Redesigning a minibinder for a bacterial GIY-YIG nuclease family protein

The target, a bacterial GIY-YIG nuclease family protein: MAETTIKMEFEGYWRDVNSGGIPSASGVYSVYAATHDAREKTVDLKRLLYIGEAADVGDRIRNHERRADWTRQLRTGEVLCFAIGRVASTIRNRAEAALIFKHQPPLNTSCTEEFKYDRTTMSLSGQCALLTTYFTVERTHRAAWR

The starting binder, 76 residues long: MSRRVEANDEPAYWRVEYRGREYVFRAEPGVSWDEFKAAVRAYFGLGPDSDEVRFRHLPLSDLRASYNVIPIRPRR

Structure prediction before any mutation:
């Protein structure tokens, strides 16, 4: 696919107990370890754990088969917390790959060692804490590697 | 830079189909997804794993004032 710029606005931040409120949307989602301040209605985002994609991010988050893996990364007093970035299905995998390659979340195993798309520029806005908001990822030269 | 951010604690709305009728339930903040599903089933007198109800997220843009909204609150 030719080089392109992908703009995404992120929504968040849902604690796991509020995952029922995450909308049904095509997009990318971010999984965080966080602590919650109930009086201030804030979360302190400690670490980015995982980036994923789905045709329905709300459903994927609520029913994710790897949820136990995310929970194991939590320290005492931490909860899972989520944000989503809506993106059309035709570029969703490319957006996810660029975000994973750039940020290297510890629980991701795919898209971490190579970027298989043409030059991709990501421009993020909204609730995208711990994400670099503007960056470019270049196609890796896999033909020379074996 | 600051990592402390506002939490999204808005109630969530769900369209629930039971025996050919549709209902609108509101999950208050702090009700887990599993708790919400169990409470909806209990509302209809069903066991916690019953397959007689279907859940569909109701976006705020589709919410109507005429809906009879049934709230589900956290147990604590």
């Amino acid at each position: 696919m030719a080089e392109t710029t992908i703009k995404m606005e992120f929504e968040g931040y849902w604690r796991d107990v509020n995952s029922g409120g995450i909308p049904s949307a095509s997009g990318v989602y971010s999984v965080y370890a966080a602590t919650h301040d109930a009086r201030e209605k804030t979360v302190d985002l400690k670490r980015l754990l995982y980036i994923g994609e789905a045709a329905d991010v709300g459903d994927r988050i609520r029913n994710h088969e790897r949820r136990a893996d995310w929970t194991r990364q939590l320290r005492t007093g931490e909860v899972l917390c989520f944000a989503i970035g809506r993106v059309a299905s035709t570029i969703r995998n490319r957006a996810e790959a660029a975000l994973i390659f750039k940020h290297q979340p510890p629980l991701n195993t795919s898209c971490t060692e190579e970027f298989k798309y043409d030059r991709t520029t990501m421009s993020l806005s909204g609730q995208c804490a711990l994400l670099t908001t503007y960056f470019t990822v270049e196609r890796t030269h896999r033909a020379a590697w074996r | 830079m600051s990592r402390r951010v506002e939490a999204n604690d808005e109630p969530a709305y769900w369209r629930v189909e039971y025996r050919g009728r549709e209902y609108v339930f509101r999950a208050e903040p702090g009700v887990s997804w599993d708790e919400f599903k169990a409470a909806v089933r209990a509302y209809f007198g069903l066991g916690p794993d019953s397959d007689e109800v279907r859940f569909r997220h109701l976006p705020l843009s589709d919410l109507r004032a005429s809906y009879n909204v049934i709230p589900i609150r956290p147990r604590r």

The binder's first strand pairs, backbone to backbone, with a target strand running from Lys41 to Leu45. Other binder residues meet the target's loop at Tyr13 to Asn18, the short helix around Gly20, and the nearby Pro23 and Arg62.

Every structure and binding outcome here is a prediction, with no measurement behind it. Each mutant carries one replacement in the binder and is compared with the reference, the best design so far.

1. Q: Is the p.Ala12Val mutant predicted to hold onto the target as well as the reference? A: No, far less well. Ala12, in the binder's second strand, only grazes target Gly20 and Gly21, and with valine the complex cannot be modelled with confidence. The contacts don't explain so large a loss.

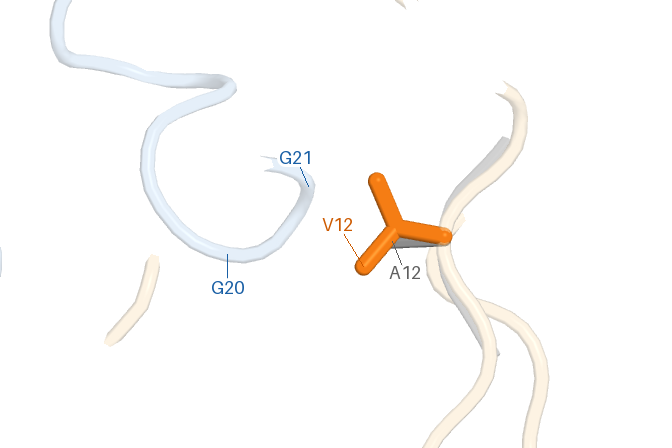
The p.Ala12Val mutant laid onto the earlier pose near target Gly20 and Gly21, with the old side chain gray, the new one orange and target residues blue. Each close-up shows one of several predicted models, with close polar atoms joined by dashes; the description keeps to bonds found in a majority of the models.

2. Q: What's the predicted effect of p.Ala27Ile on binding? A: Positive. Ala27, in the binder's third strand, has no steady contact with the target, whereas isoleucine reaches target Gly20, and binder Trp14 stops resting against that residue. Glycine leaves its backbone exposed, and a longer nonpolar side chain probably covers it well. This mutant becomes the reference.

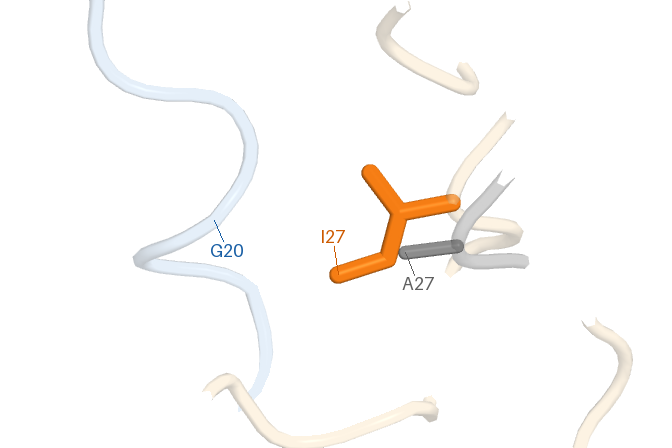
The p.Ala27Ile replacement beside target Gly20.

3. Q: Is p.Arg3Thr likely to strengthen binding? A: No, it is predicted to be neutral. In the binder's first strand, Arg3 makes a backbone hydrogen bond with target Leu45 and leans on target Ala129. Threonine keeps the first, loses the second and adds a backbone hydrogen bond to target Asp44. The backbone seems to do most of the work here, and Arg3 stays.

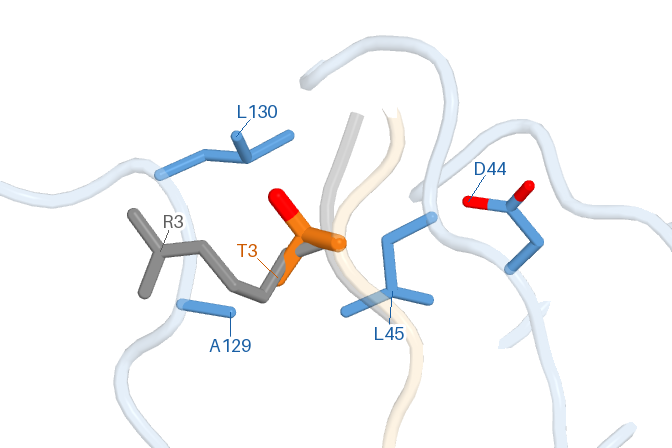
The p.Arg3Thr replacement with target Asp44, Leu45, Ala129 and Leu130.

4. Q: Can the p.Arg4Tyr mutant out-bind the reference in the prediction? A: No, it falls far short. Arg4, also in the first strand, forms salt bridges with target Asp37 and Asp44, and both touches and hydrogen-bonds to target Thr42. The tyrosine mutant finds no reliable placement, plausibly because an uncharged ring cannot supply the charge this acidic patch favors.

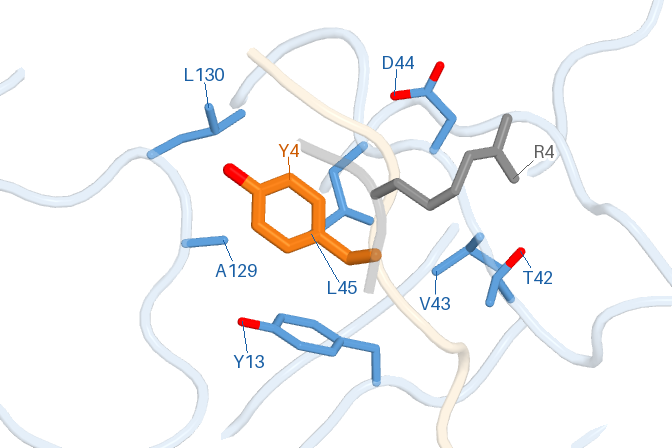
The p.Arg4Tyr mutant laid onto the earlier pose, near target Thr42, Val43, Asp44 and Leu45.

5. Q: True or false: compared with the reference, p.Ala12Ile changes predicted binding very little. A: True. Binder Ala12 now rests against target Gly21, and isoleucine extends that contact to Asn18 and Gly20. Binder Trp14 regains target Gly20, but binder Ile27 loses it, and binder Gly30 loses its backbone hydrogen bond to target Asn18. Gains and losses appear to cancel, so Ala12 stays. Bulk alone cannot explain the valine result, although that was on an earlier reference.

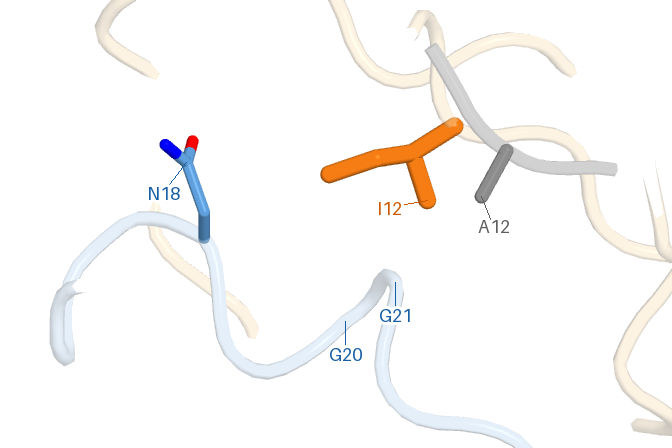
The p.Ala12Ile replacement with target Asn18, Gly20 and Gly21.

6. Q: Is the p.Trp33Tyr mutant expected to keep its grip on the target? A: No, it holds on far less well. Trp33, in the binder's first helix, lies against target Gly20 and Arg62, while tyrosine keeps only Arg62. Tryptophan's broad double ring suits both an exposed backbone and an arginine side chain, and the smaller ring may be unable to span them.

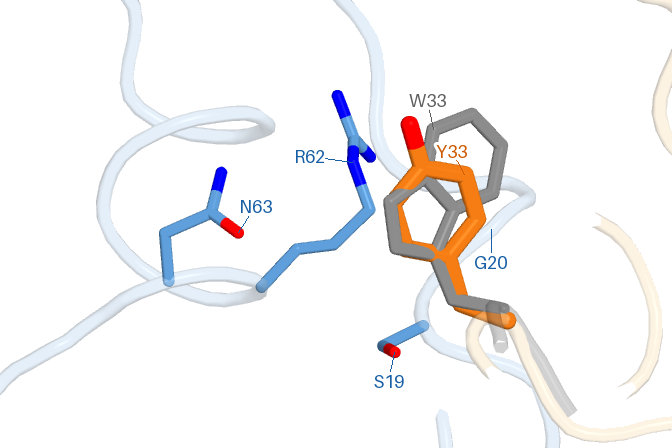
The p.Trp33Tyr replacement with target Ser19, Gly20, Arg62 and Asn63.

7. Q: What's the computed effect of p.Arg4His on binding? A: Negative, and strongly so. With histidine, no dependable complex emerges to replace the one in which binder Arg4 engages target Asp37, Thr42 and Asp44. Histidine is shorter and mostly uncharged at neutral pH, so this result, like tyrosine's, suggests a need for a long, positive side chain.

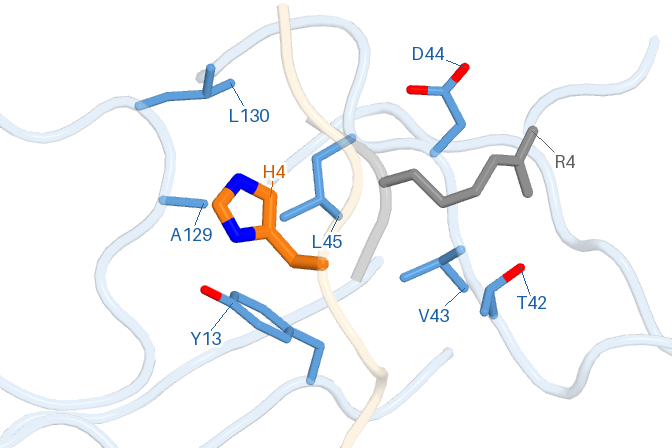
The p.Arg4His mutant laid onto the earlier pose, near target Thr42, Val43, Asp44 and Leu45.

8. Q: Is p.Trp33Glu likely to strengthen binding? A: No, it is predicted to weaken it greatly. Glutamate could in principle pair with target Arg62, but the mutant's position on the target becomes uncertain. Together with the tyrosine result, this suggests that binder Trp33 matters for the large surface it lays against target Gly20 and Arg62.

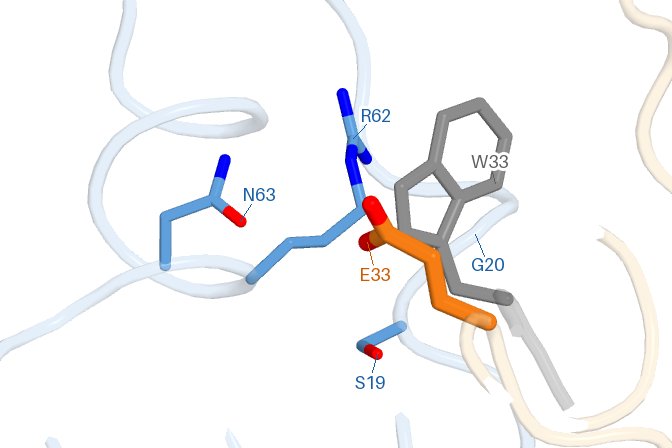
The p.Trp33Glu replacement with target Ser19, Gly20, Arg62 and Asn63.

9. Q: Can the p.Gly30Glu mutant beat the reference in modelled binding? A: Yes, it can. Gly30, in a binder loop, offers only a backbone hydrogen bond to target Asn18. Glutamate keeps that bond and adds a salt bridge with target Arg15, the likely source of the gain. The reference now carries p.Ala27Ile/p.Gly30Glu.

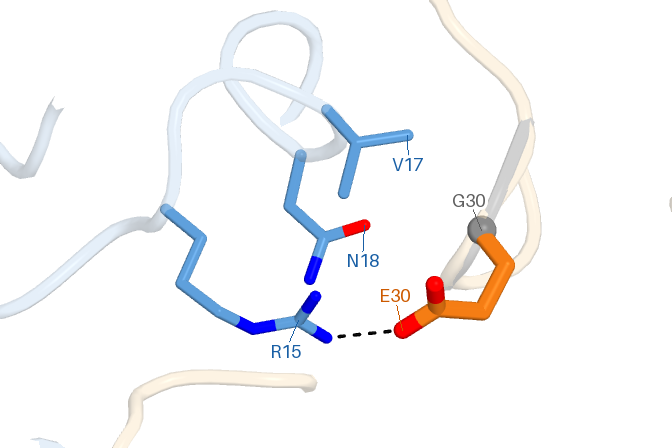
The p.Gly30Glu replacement with target Arg15, Val17 and Asn18.

10. Q: True or false: p.Gly47Pro makes little difference to predicted binding. A: True. Position 47 lies in a binder loop, and neither glycine nor proline makes steady contact with the target. Proline restricts the backbone, but that brings no apparent benefit here, and Gly47 stays.

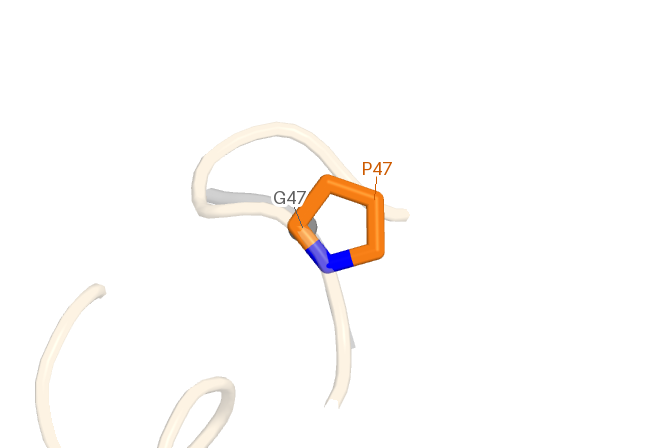
The p.Gly47Pro replacement, with no target residue close enough to be drawn.

11. Q: Is the p.Glu30Asp mutant predicted to hold on as well as the reference? A: Yes, about as well. The shorter acid in this binder loop keeps both the salt bridge with target Arg15 and the backbone hydrogen bond to target Asn18. Charge seems to matter more than exact length. Glu30 stays.

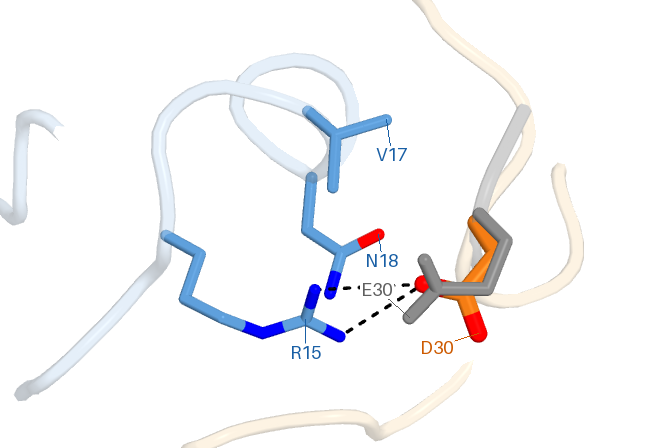
The p.Glu30Asp replacement with target Arg15, Val17 and Asn18.

12. Q: What's the predicted effect of p.Arg3Thr, now that the reference carries Glu30? A: Neutral. Threonine again keeps the backbone pairing with target Leu45, adds a backbone bond to target Asp44 and gives up target Ala129. This time binder Ser2 also loses touch with target Lys46, at no evident cost. Arg3 is retained.

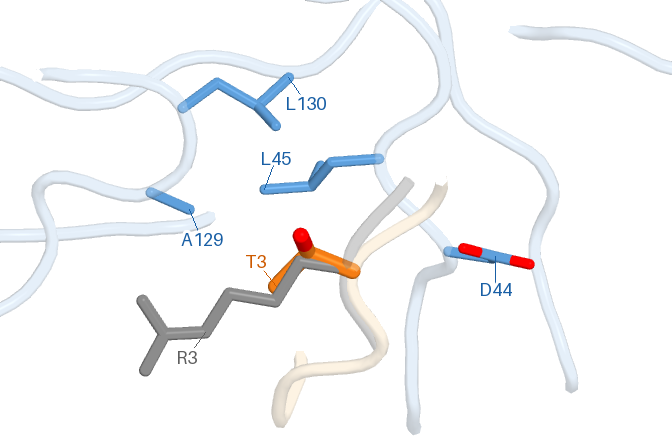
The p.Arg3Thr replacement with target Asp44, Leu45, Ala129 and Leu130.

13. Q: Is p.Glu6Lys likely to tighten binding? A: No, the prediction is neutral. Glu6, in the binder's first strand, only brushes target Tyr13, Lys41 and Thr42, and lysine does the same. Reversing the charge probably matters little because neither side chain engages the target firmly. The reference is unchanged.

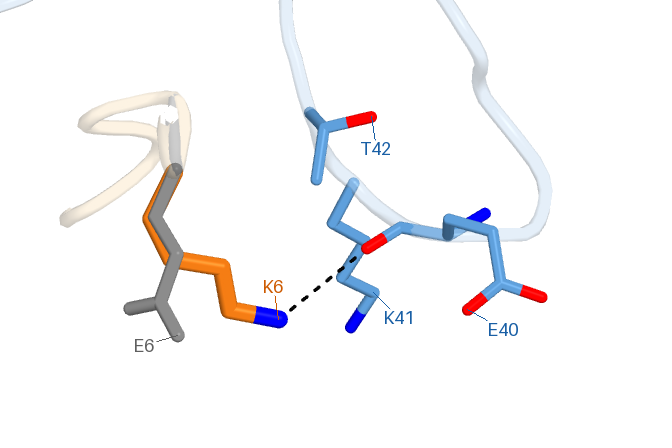
The p.Glu6Lys replacement with target Glu40, Lys41 and Thr42.

14. Q: Can the p.Glu6Leu mutant be expected to out-bind the reference? A: No, it ties. Leucine skims the same target residues as glutamate, plus Glu40, and presumably buries too little surface to gain from being nonpolar. Acidic, basic and nonpolar side chains all fare alike at this binder position, and Glu6 stays.

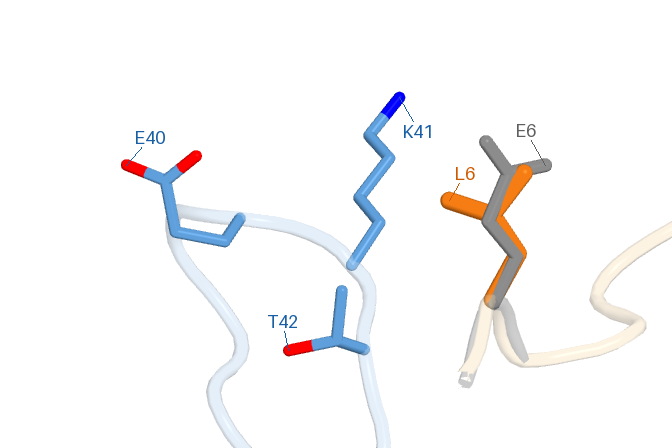
The p.Glu6Leu replacement with target Glu40, Lys41 and Thr42.

15. Q: True or false: p.Glu30Met changes computed binding very little. A: False; it deteriorates sharply. Methionine keeps the binder loop's backbone bond to target Asn18 but trades the salt bridge with target Arg15 for contact with target Val17. Both acids do better than glycine or methionine, which points to negative charge as the useful feature. Glu30 stays.

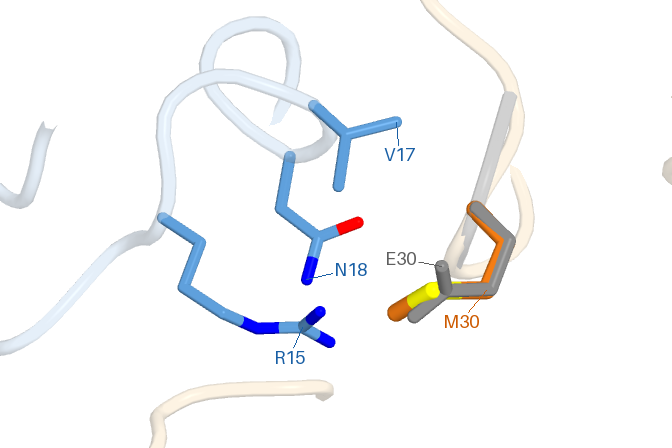
The p.Glu30Met replacement with target Arg15, Val17 and Asn18.

16. Q: Is the p.His57Phe mutant predicted to hold onto the target as well as before? A: Yes, and even better. His57, in the binder's fourth strand, touches target Pro23, while phenylalanine settles against Ile22, Pro23 and Ser24. Aromatic rings sit well on proline, and the less polar ring probably suits this largely nonpolar stretch. This mutant becomes the reference.

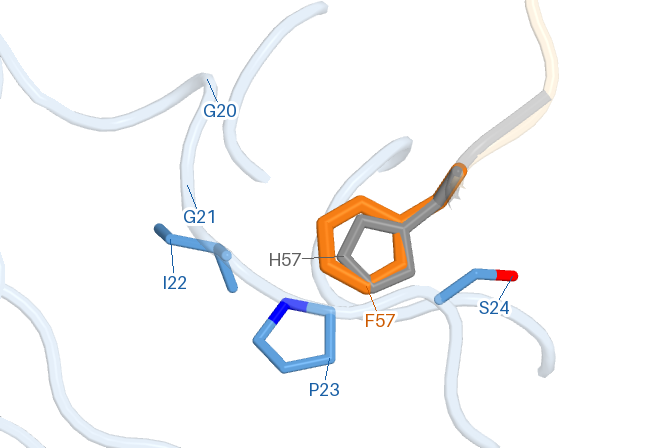
The p.His57Phe replacement with target Gly20, Gly21, Ile22, Pro23 and Ser24.

The best design overall is p.Ala27Ile/p.Gly30Glu/p.His57Phe, which has a confidently modelled interface and is predicted to bind far better than the starting binder.

Its sequence: MSRRVEANDEPAYWRVEYRGREYVFRIEPEVSWDEFKAAVRAYFGLGPDSDEVRFRFLPLSDLRASYNVIPIRPRR

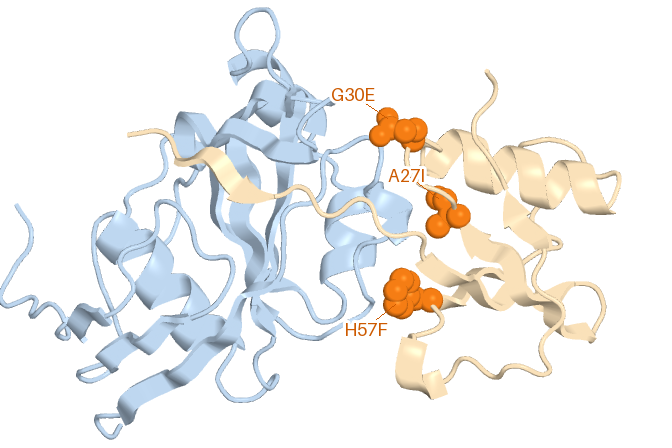
The whole final complex, with the target pale blue, the binder pale orange and the side chains that differ from the start as orange spheres.

So what does this target want? The predictions favor a binder strand paired with target Lys41 to Leu45, with arginine at binder position 4 facing target Asp44. They favor an acid at position 30 for target Arg15, tryptophan at 33 against target Arg62, isoleucine at 27 over target Gly20, and phenylalanine at 57 along target Ile22 to Ser24. Binder Val5, Ala7, Asn8, Asp9 and Trp14 also contribute contacts, though no mutant tests them.

Binder positions 3, 6 and 47 tolerate the replacements tried, without gain. Position 12 is best left as alanine, since isoleucine only ties and valine does far worse on the starting design. The predictions also argue against tyrosine or histidine at 4, methionine at 30, and tyrosine or glutamate at 33.